Side-chain substitutions in an antibody against a Halapricum regulator

An aspartate sits in a loop of the target, just ahead of a proline and an alanine, with a glutamate close by on either side. It belongs to a strongly acidic surface on a putative transcriptional regulator from Halapricum desulfuricans that contains a helix-turn-helix domain. The binder was an antibody Fv. All structures and binding effects described here were computed, and none was measured.

The target sequence, which may be one domain of the protein: MAESTVSQRGWELVAEHDGMALVLGAIVELDPAESYTRAELADAAGMSLKDLYLSETITALTDIGLLDRDESDGEVTYAIDDDSPVYERAVGFEQALTE

The starting heavy and light chains: VH: EVQLVESGGGLVQPGGSLRLSCAASGFYITHYVLNWVRQAPGKGLEWVGEIKYKFRDYTTHYAESVKGRFTISRDDSKNSLYLQMNSLKTEDTAVYYCAREKKPKKTKRSSNGYMAPWGQGTTVTVSS VL: DIVMTQTPLSLSVTPGQPASISCKSSQSLLDSYGRNLLNWVLQKPGQSPQRLIYEASNRDSGVPDRFSGSGSGTDFTLKISRVEAEDVGVYYCMQYYSLVTFGQGTKLEIK

Co-folded model of the target and the binder:
């Protein structure tokens, strides 16, 4: 409904994608030097692969630049863009909550 | 802004001990490899050692010249890196820098496995 | 340890003229993903080191385009197309393929 040219707040993005908070939490607990399949991301987030796919969370995270999709060798994998401002703030948010 | 600030340098006698600190600000060290690099007066850069991050078990590696005498540690909750130097020798006299590094990614994409930023350095003088 | 050898160890250049620094490694720095794990670092007088080039050829943010890196495997080159007064300092190549080692450094001076 609110698909106008108005900018979407970041927390609205999290609220609008089922499992976004779980996937973000998983990403900050994954080794950013590795690459991951959708199944591995779902497992890390405690989600079924079907629920992850239907939520479109991976697509949203790729669109904002947190994940980089790689289609080499016929297998789709995702690398974490740990230079992303979103990644840096997610790490900081998690660290602040556990201090 | 992204900064690393070293401290704890000073004058110490051979055989003594000294502990250096490196405080990070403007970023979180949590998933970075952290390095100590030193530079003796009038000399080039010499790598001292590294400490990896949580998902690499905080594994450390040292240059042969300091192995067994120096210990690198980190405290991610304090956003800080440390260098404990024991059994100091005159050849350990140097400016000590900390620097962050990302591990090269296991992917075909260009990686950000680079050593930046560097701190401003802290001077250690080992002299009788 | 991977040995890094720089040539020349000293350069004296007239402003506006090009400069070229060679760096050779004792073994290939090319990883299985086709990346050369080599950086170029500049230490200006009285300053801490700063990165210029990463992965052999990528300029760091804010580095002027007169700096360029090239090469692969064991042979690498840093070029400055037109040397300026602020380019004075010591240039190091640095490998991070296996731990970290630096070249001896190349001191750049203005004639």
């Amino acid at each position: 409904m609110a698909e106008s040219t108005v900018s979407q707040r970041g927390w609205e993005l999290v609220a609008e994608h089922d499992g976004m908070a779980l996937v973000l939490g998983a990403i900050v607990e994954l080794d950013p030097a590795e690459s991951y399949t959708r199944a591995e991301l779902a497992d890390a987030a405690g989600m079924s692969l079907k629920d992850l796919y239907l939520s479109e969370t991976i697509t949203a995270l790729t669109d904002i630049g947190l994940l980089d999709r790689d289609e080499s060798d016929g297998e789709v994998t995702y690398a974490i863009d740990d230079d992303s401002p979103v990644y840096e703030r997610a790490v900081g948010f998690e660290q602040a909550l556990t201090e | 802004e992204v900064q690393l600030v070293e401290s704890g340098g000073g004058l110490v006698q051979p055989g003594g001990s000294l502990r250096l600190s490196c405080a990070a600000s403007g970023f979180y060290i949590t998933h970075y490899v952290l390095n100590w690099v030193r530079q003796a007066p009038g000399k080039g850069l010499e790598w001292v050692g590294e400490i990896k991050y949580k998902f690499r078990d905080y594994t450390t590696h040292y240059a042969e010249s300091v192995k067994g005498r120096f210990t690198i540690s980190r405290d991610d909750s304090k956003n800080s890196l440390y260098l404990q130097m024991n059994s100091l020798k005159t050849e350990d006299t140097a400016v000590y820098y900390c620097a962050r590094e990302k591990k090269p990614k296991k992917t075909k994409r260009s990686s950000n496995g680079y050593m930046a930023p560097w701190g401003q350095g802290t001077t250690v003088t080992v002299s009788s | 340890d991977i040995v890094m050898t720089q040539t020349p160890l000293s350069l004296s250049v007239t402003p506006g003229q090009p400069a070229s620094i060679s760096c050779k490694s004792s073994q290939s720095l090319l990883d299985s993903y086709g990346r050369n794990l080599l950086n170029w670092v500049l230490q200006k007088p009285g300053q801490s080191p700063q990165r210029l080039i990463y992965e052999a050829s990528n300029r760091d943010s804010g580095v002027p385009d007169r700096f360029s890196g090239s090469g692969s495997g064991t042979d690498f080159t840093l070029k400055i197309s037109r040397v300026e007064a602020e380019d004075v300092g010591v240039y190091y190549c640095m490998q991070y393929y296996s731990l970290v080692t630096f070249g001896q450094g190349t001191k750049l001076e203005i004639k």

Residues are numbered sequentially along each chain, without an antibody numbering scheme. In the starting model, the heavy chain made the contacts. CDR-H1 lay against the target's helices, CDR-H2 met that loop aspartate, Asp31, and the lysine-rich CDR-H3 reached target Ala33, Glu34, Asp82 and their surroundings. Each variant was made from, and compared with, the best design so far, called the incumbent.

The first variant carried heavy Lys103Val in CDR-H3, where the lysine had rested against target Ala33 without forming a salt bridge. Engineered into the starting design, the substitution was predicted to tighten binding greatly, and this variant became the incumbent. Valine touched the same alanine. A short nonpolar side chain probably suited that methyl group better than a long, flexible one with an unpaired charge, although the contacts alone did not explain the size of the gain.

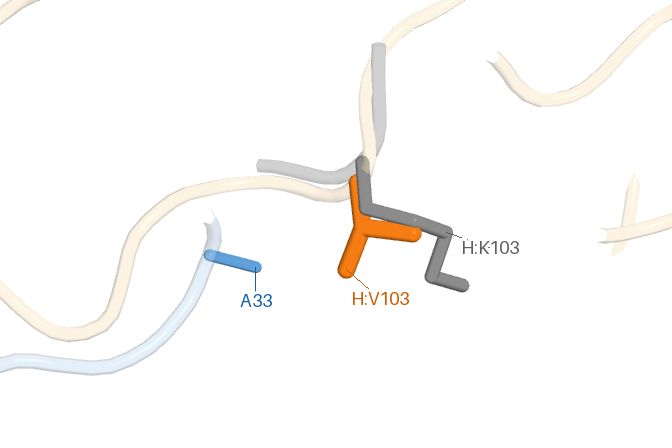
Heavy Lys103Val beside target Ala33, with the old side chain in gray, the new one in orange and the target in blue. Throughout, dashed lines are the polar contacts of just the one model drawn; the text counts only contacts that most of the models share.

Heavy Ser111Asn changed a CDR-H3 serine that only grazed target Asp83. Once it was introduced, the modelled interaction persisted essentially unaltered, and the incumbent stayed. Asparagine found no lasting partner, and heavy Lys102 lost a hydrogen bond that it made to the backbone of target Asp82 in the incumbent. Neither difference seemed to matter much.

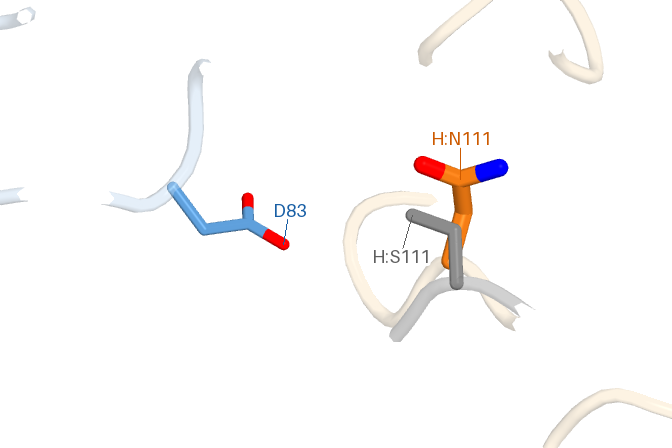
Heavy Ser111Asn with target Asp83.

Heavy Lys102Arg replaced that lysine, which also lay against target Asp82 and formed salt bridges with Asp82 and Asp83. The computation suggested unchanged binding, so lysine was retained. Arginine reproduced all of these contacts, as might be expected of another long, positively charged side chain facing carboxylates.

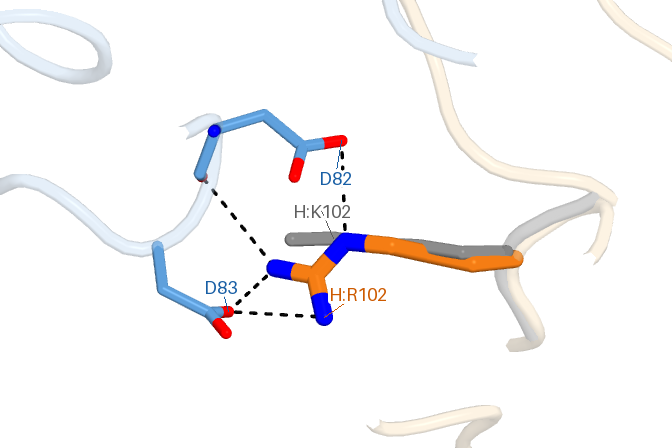
Heavy Lys102Arg with target Asp82 and Asp83.

Heavy Lys102His altered the same link to target Asp82 and Asp83. With it applied, predicted binding was reduced, and the variant was set aside. Histidine kept only a hydrogen bond to Asp83. It is shorter than lysine or arginine and mostly uncharged at neutral pH, so the comparison implied that this position needed charge, reach or both.

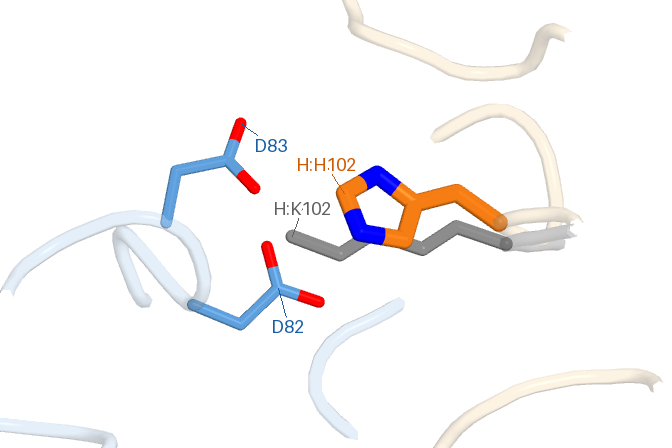
Heavy Lys102His with target Asp82 and Asp83.

In CDR-H1, heavy Tyr28Trp exchanged a ring that lay along target Glu88, Val91 and Gly92, at a position that also made a backbone hydrogen bond with Glu88. Built into the incumbent, the substitution preserved computed binding and was not adopted. Tryptophan kept those contacts and extended to target Gln95, while heavy Lys102 lost its bond to the target backbone. Covering more of the helix brought no evident net benefit.

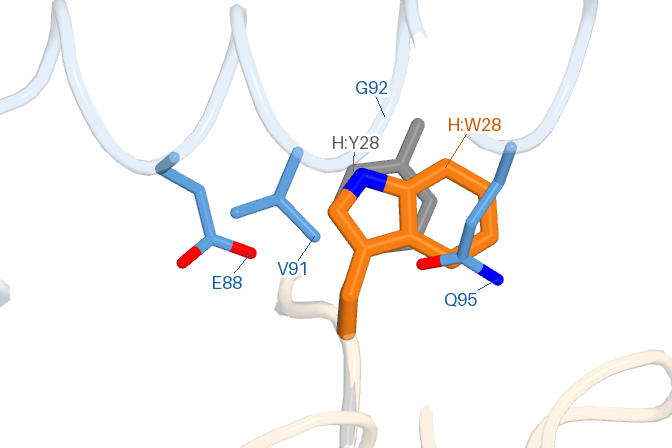
Heavy Tyr28Trp with target Glu88, Val91, Gly92 and Gln95.

Heavy Lys105Leu replaced a CDR-H3 lysine that hydrogen-bonded to the backbone of target Pro32 and Ile80 and paired with Asp82. Once leucine was introduced, the predicted interaction weakened, so lysine stayed. Leucine merely leaned on target Ala33, and the bond from heavy Lys102 to the target backbone disappeared as well. The likely cost was the missing ammonium group, which had tied separate stretches of the target together through their oxygen atoms. A hydrocarbon cannot do that, which may be why removing a lysine helped at heavy position 103 and hurt here.

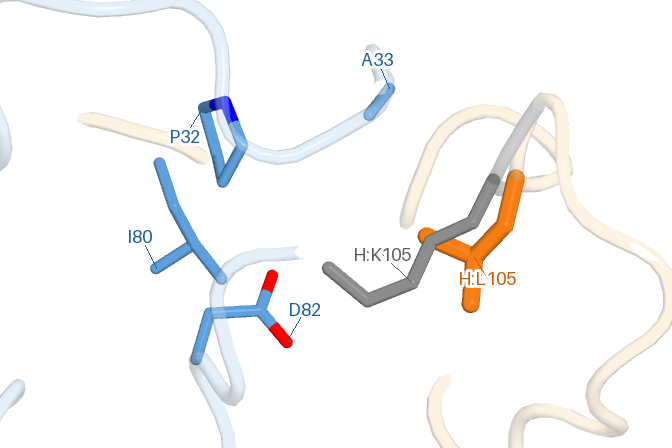
Heavy Lys105Leu with target Pro32, Ala33, Ile80 and Asp82.

Further along CDR-H3, heavy Arg109Lys changed an arginine that rested on Asp68, in a strand of the target. The prediction pointed to much the same binding, and arginine remained. Lysine held the contact and added a salt bridge with Asp68. Both residues are positive, so the exchange may have altered the overall attraction very little.

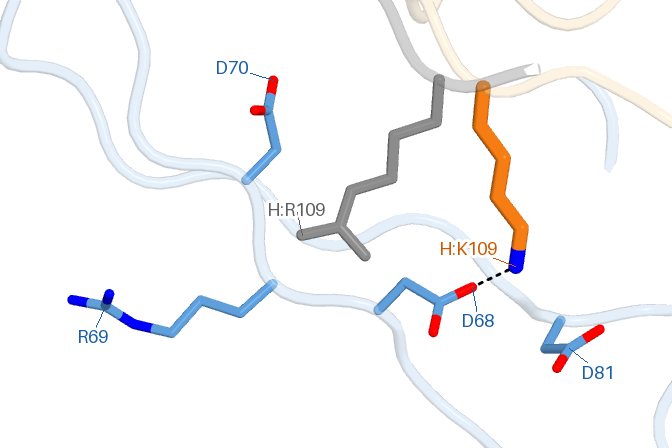
Heavy Arg109Lys with target Asp68, Arg69, Asp70 and Asp81.

Heavy Phe55Pro, in CDR-H2, replaced a ring that spread across target Glu29, Leu30 and Asp31. With proline in place, modelled binding was enhanced, and this variant became the incumbent, carrying heavy Val103 with it. Proline touched only Asp31, and heavy Lys102 gave up its bond to the target backbone. Since contacts were lost, they did not account for the gain. Proline restricts the backbone and may have steadied the loop, or its compact ring may simply have fitted better.

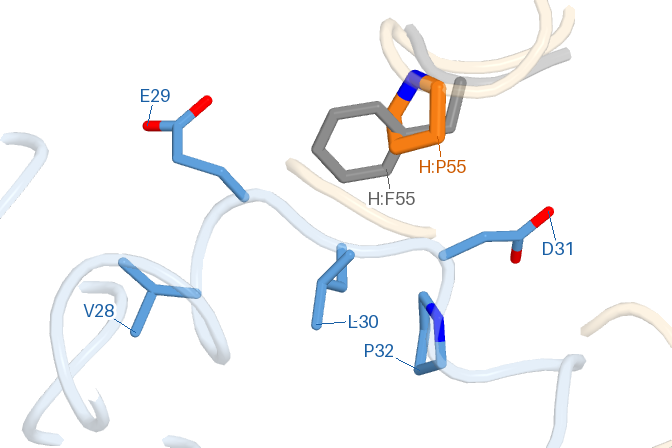
Heavy Phe55Pro with the target segment from Val28 to Pro32.

Heavy Asn112Arg changed a CDR-H3 asparagine that, in the incumbent, only brushed target Asp83. Engineered into that design, it left predicted binding about where it was and was not kept. Arginine likewise made only glancing contact. An added positive charge near an acidic patch apparently offered little when it did not settle against a partner.

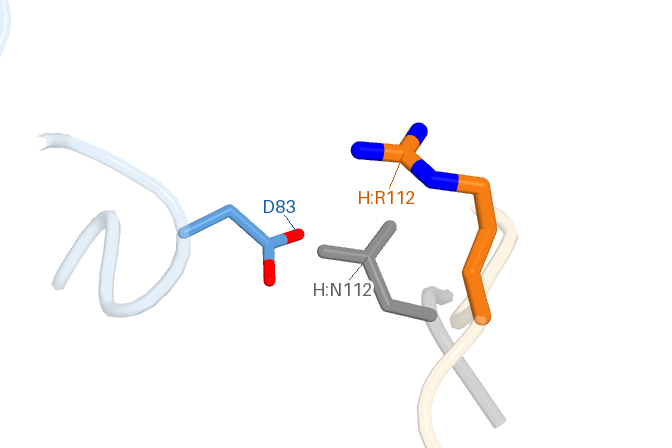
Heavy Asn112Arg with target Asp83.

Heavy Pro55Trp replaced the proline resting on target Asp31. Once tryptophan was introduced, the computed interaction weakened sharply, and proline stayed. The new residue covered target Glu29, Leu30 and Asp31 and hydrogen-bonded to the Glu29 backbone, while heavy His31 gained packing against target Tyr87. However, heavy Thr30 lost its hold on target Val91 and Gln95. The bulky ring plausibly shifted how neighbouring CDR-H1 sat, and any stiffening from proline would have been lost too.

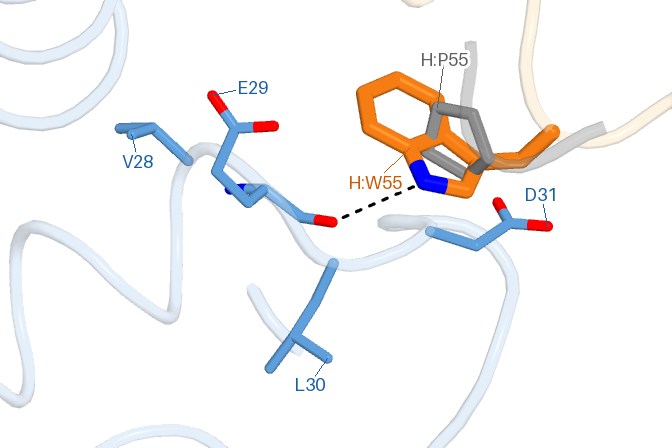
Heavy Pro55Trp with target Val28, Glu29, Leu30 and Asp31.

Heavy Tyr28Ile removed the ring lying on target Glu88, Val91 and Gly92. The calculation indicated no real change in binding, and tyrosine was retained. Isoleucine kept only the backbone hydrogen bond with Glu88. Together with the tryptophan variant, this suggested that side-chain packing here contributed little, whereas the backbone bond was available to all three residues.

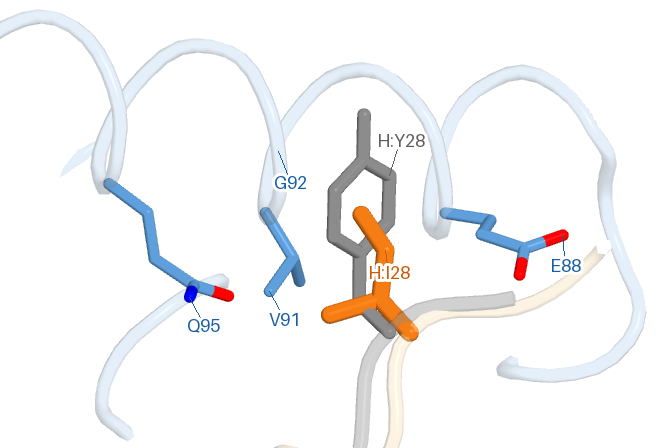
Heavy Tyr28Ile with target Glu88, Val91, Gly92 and Gln95.

Nearby, heavy Thr30Asn changed the threonine that touched target Val91 and hydrogen-bonded to Gln95. With it applied, binding was predicted to be maintained, and the incumbent stood. Asparagine made both contacts, its amide presumably standing in for the threonine hydroxyl.

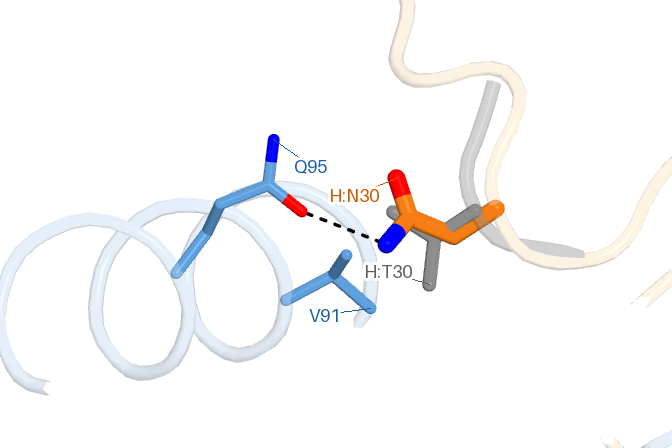
Heavy Thr30Asn with target Val91 and Gln95.

Heavy Tyr53Arg replaced a CDR-H2 tyrosine that pressed against target Asp31 and hydrogen-bonded to it. Placed in the incumbent, the substitution was predicted to loosen binding severely and was rejected. The model could not position this antibody reliably on the target, so no new contacts could be read. Arginine might seem a natural partner for aspartate, but the tyrosine's rigid ring and hydroxyl may have supplied a fit that charge could not replace.

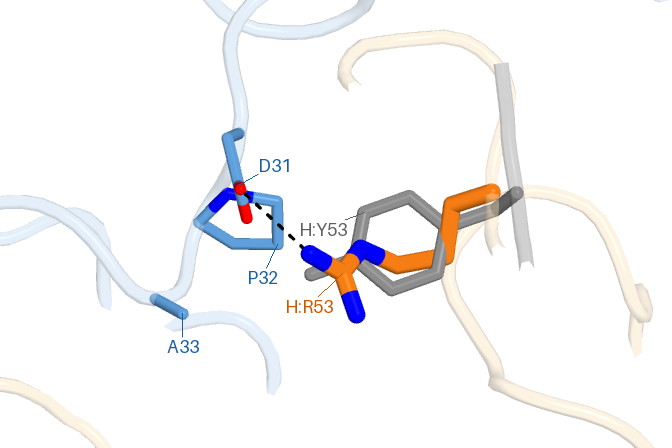
Heavy Tyr53Arg with target Asp31, Pro32 and Ala33.

Heavy Thr30Trp put a large ring where threonine met target Val91 and Gln95. After this change, the modelled interaction remained about as strong, and threonine stayed. Tryptophan lost the hydrogen bond but lay against target Val28, Val91 and Gln95. The broader packing may have offset the lost bond, or the position may have been undemanding.

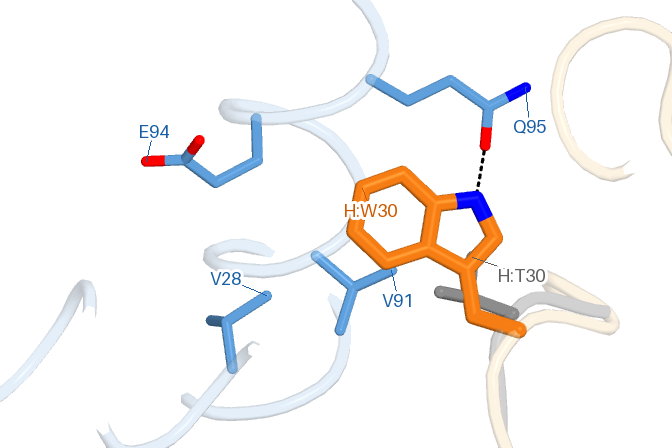
Heavy Thr30Trp with target Val28, Val91, Glu94 and Gln95.

Heavy Thr107Ser trimmed a methyl group from a CDR-H3 residue that scarcely reached target Asp70. The computation suggested equivalent binding, and the variant was not carried forward. Serine skimmed target Ser35 instead, and heavy Arg109 gained a salt bridge with target Asp81. This part of the loop seemed able to rearrange with little consequence.

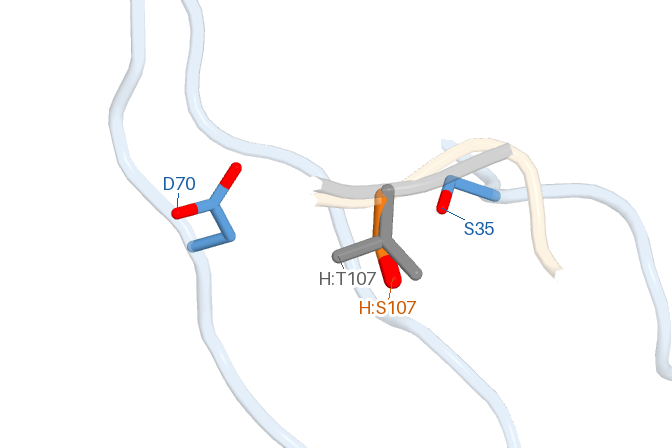
Heavy Thr107Ser with target Ser35 and Asp70.

Heavy Leu34Met changed a CDR-H1 residue with no stable contact to the target. With methionine there, expected binding was maintained, and leucine remained. Methionine did not engage the target either, consistent with a mild hydrophobic exchange away from the interface.

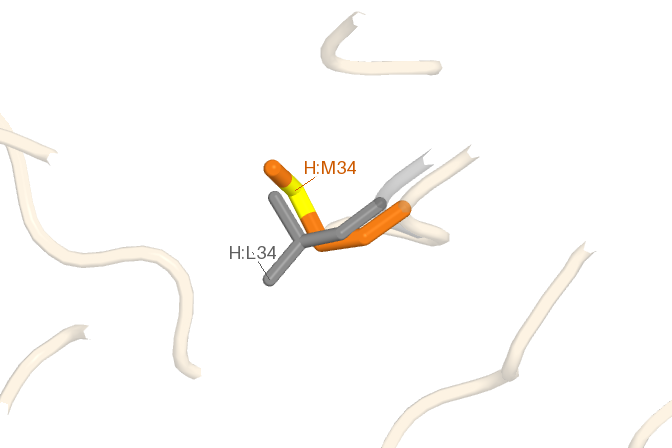
Heavy Leu34Met, with no target residue near enough to be drawn.

Heavy Asn112Tyr returned to the asparagine at the fringe of target Asp83. Engineered into the incumbent, it preserved predicted binding and was not adopted. Tyrosine, like arginine before it, hardly met the aspartate, so this position probably lay too far out for its chemistry to count.

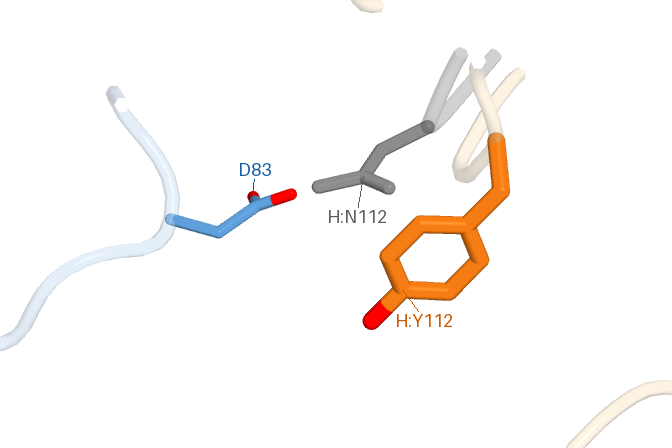
Heavy Asn112Tyr with target Asp83.

Heavy Pro55His exchanged the proline against target Asp31 for an imidazole side chain. Once it was introduced, the modelled interaction weakened, and proline was kept. Histidine touched target Leu30 and Asp31 and hydrogen-bonded to the Glu29 backbone, and heavy Lys102 regained its bond to the backbone of target Asp82. Meanwhile, heavy Thr30 came away from target Val91, and heavy His31 lost its bond to the backbone of target Val28. Phenylalanine, tryptophan and histidine all touched more of the target than proline yet ranked below it, suggesting that loop shape or compactness mattered more here than local contact.

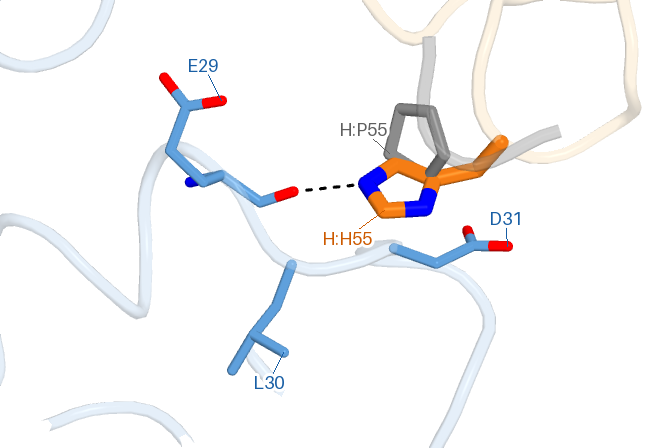
Heavy Pro55His with target Glu29, Leu30 and Asp31.

The best design overall was heavy Lys103Val + Phe55Pro, with the light chain unchanged. Its predicted binding was far better than that of the start, and its interface was modelled with moderate confidence.

The final heavy and light chains: VH: EVQLVESGGGLVQPGGSLRLSCAASGFYITHYVLNWVRQAPGKGLEWVGEIKYKPRDYTTHYAESVKGRFTISRDDSKNSLYLQMNSLKTEDTAVYYCAREKVPKKTKRSSNGYMAPWGQGTTVTVSS VL: DIVMTQTPLSLSVTPGQPASISCKSSQSLLDSYGRNLLNWVLQKPGQSPQRLIYEASNRDSGVPDRFSGSGSGTDFTLKISRVEAEDVGVYYCMQYYSLVTFGQGTKLEIK

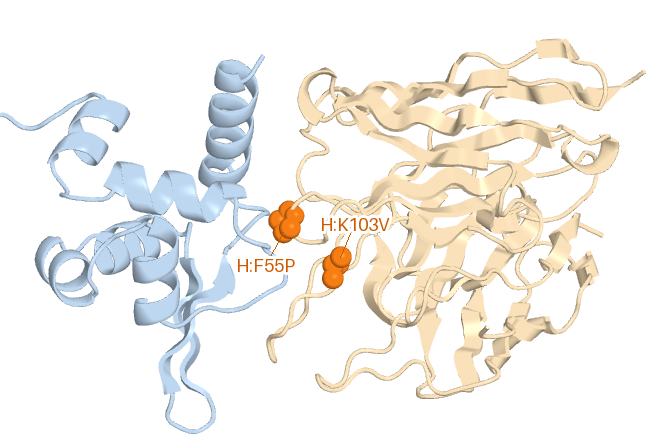
The whole final complex, with the target in pale blue, the binder in pale orange and the side chains that differ from the start as orange spheres.

Against this acidic target, the predictions favored positive charge where it had definite partners: lysine or arginine at heavy 102 for target Asp82 and Asp83, and lysine at heavy 105 for Asp82 and the nearby backbone oxygens. Beside target Ala33, they preferred a small nonpolar valine at heavy 103. Around target Asp31, they favored tyrosine at heavy 53 and a compact proline at heavy 55. Heavy His31, Arg56 and Lys106 also engaged that stretch of the target, and heavy Asp76 met target Gln95, but none of these was varied, so their importance remained untested. Heavy positions 28, 30, 34, 107, 109, 111 and 112 accepted the substitutions tried without predicted gain. The choices to avoid, by these predictions, were an aromatic side chain at heavy 55, arginine at heavy 53, lysine at heavy 103, and loss of the long, charged side chain at heavy 102 or 105.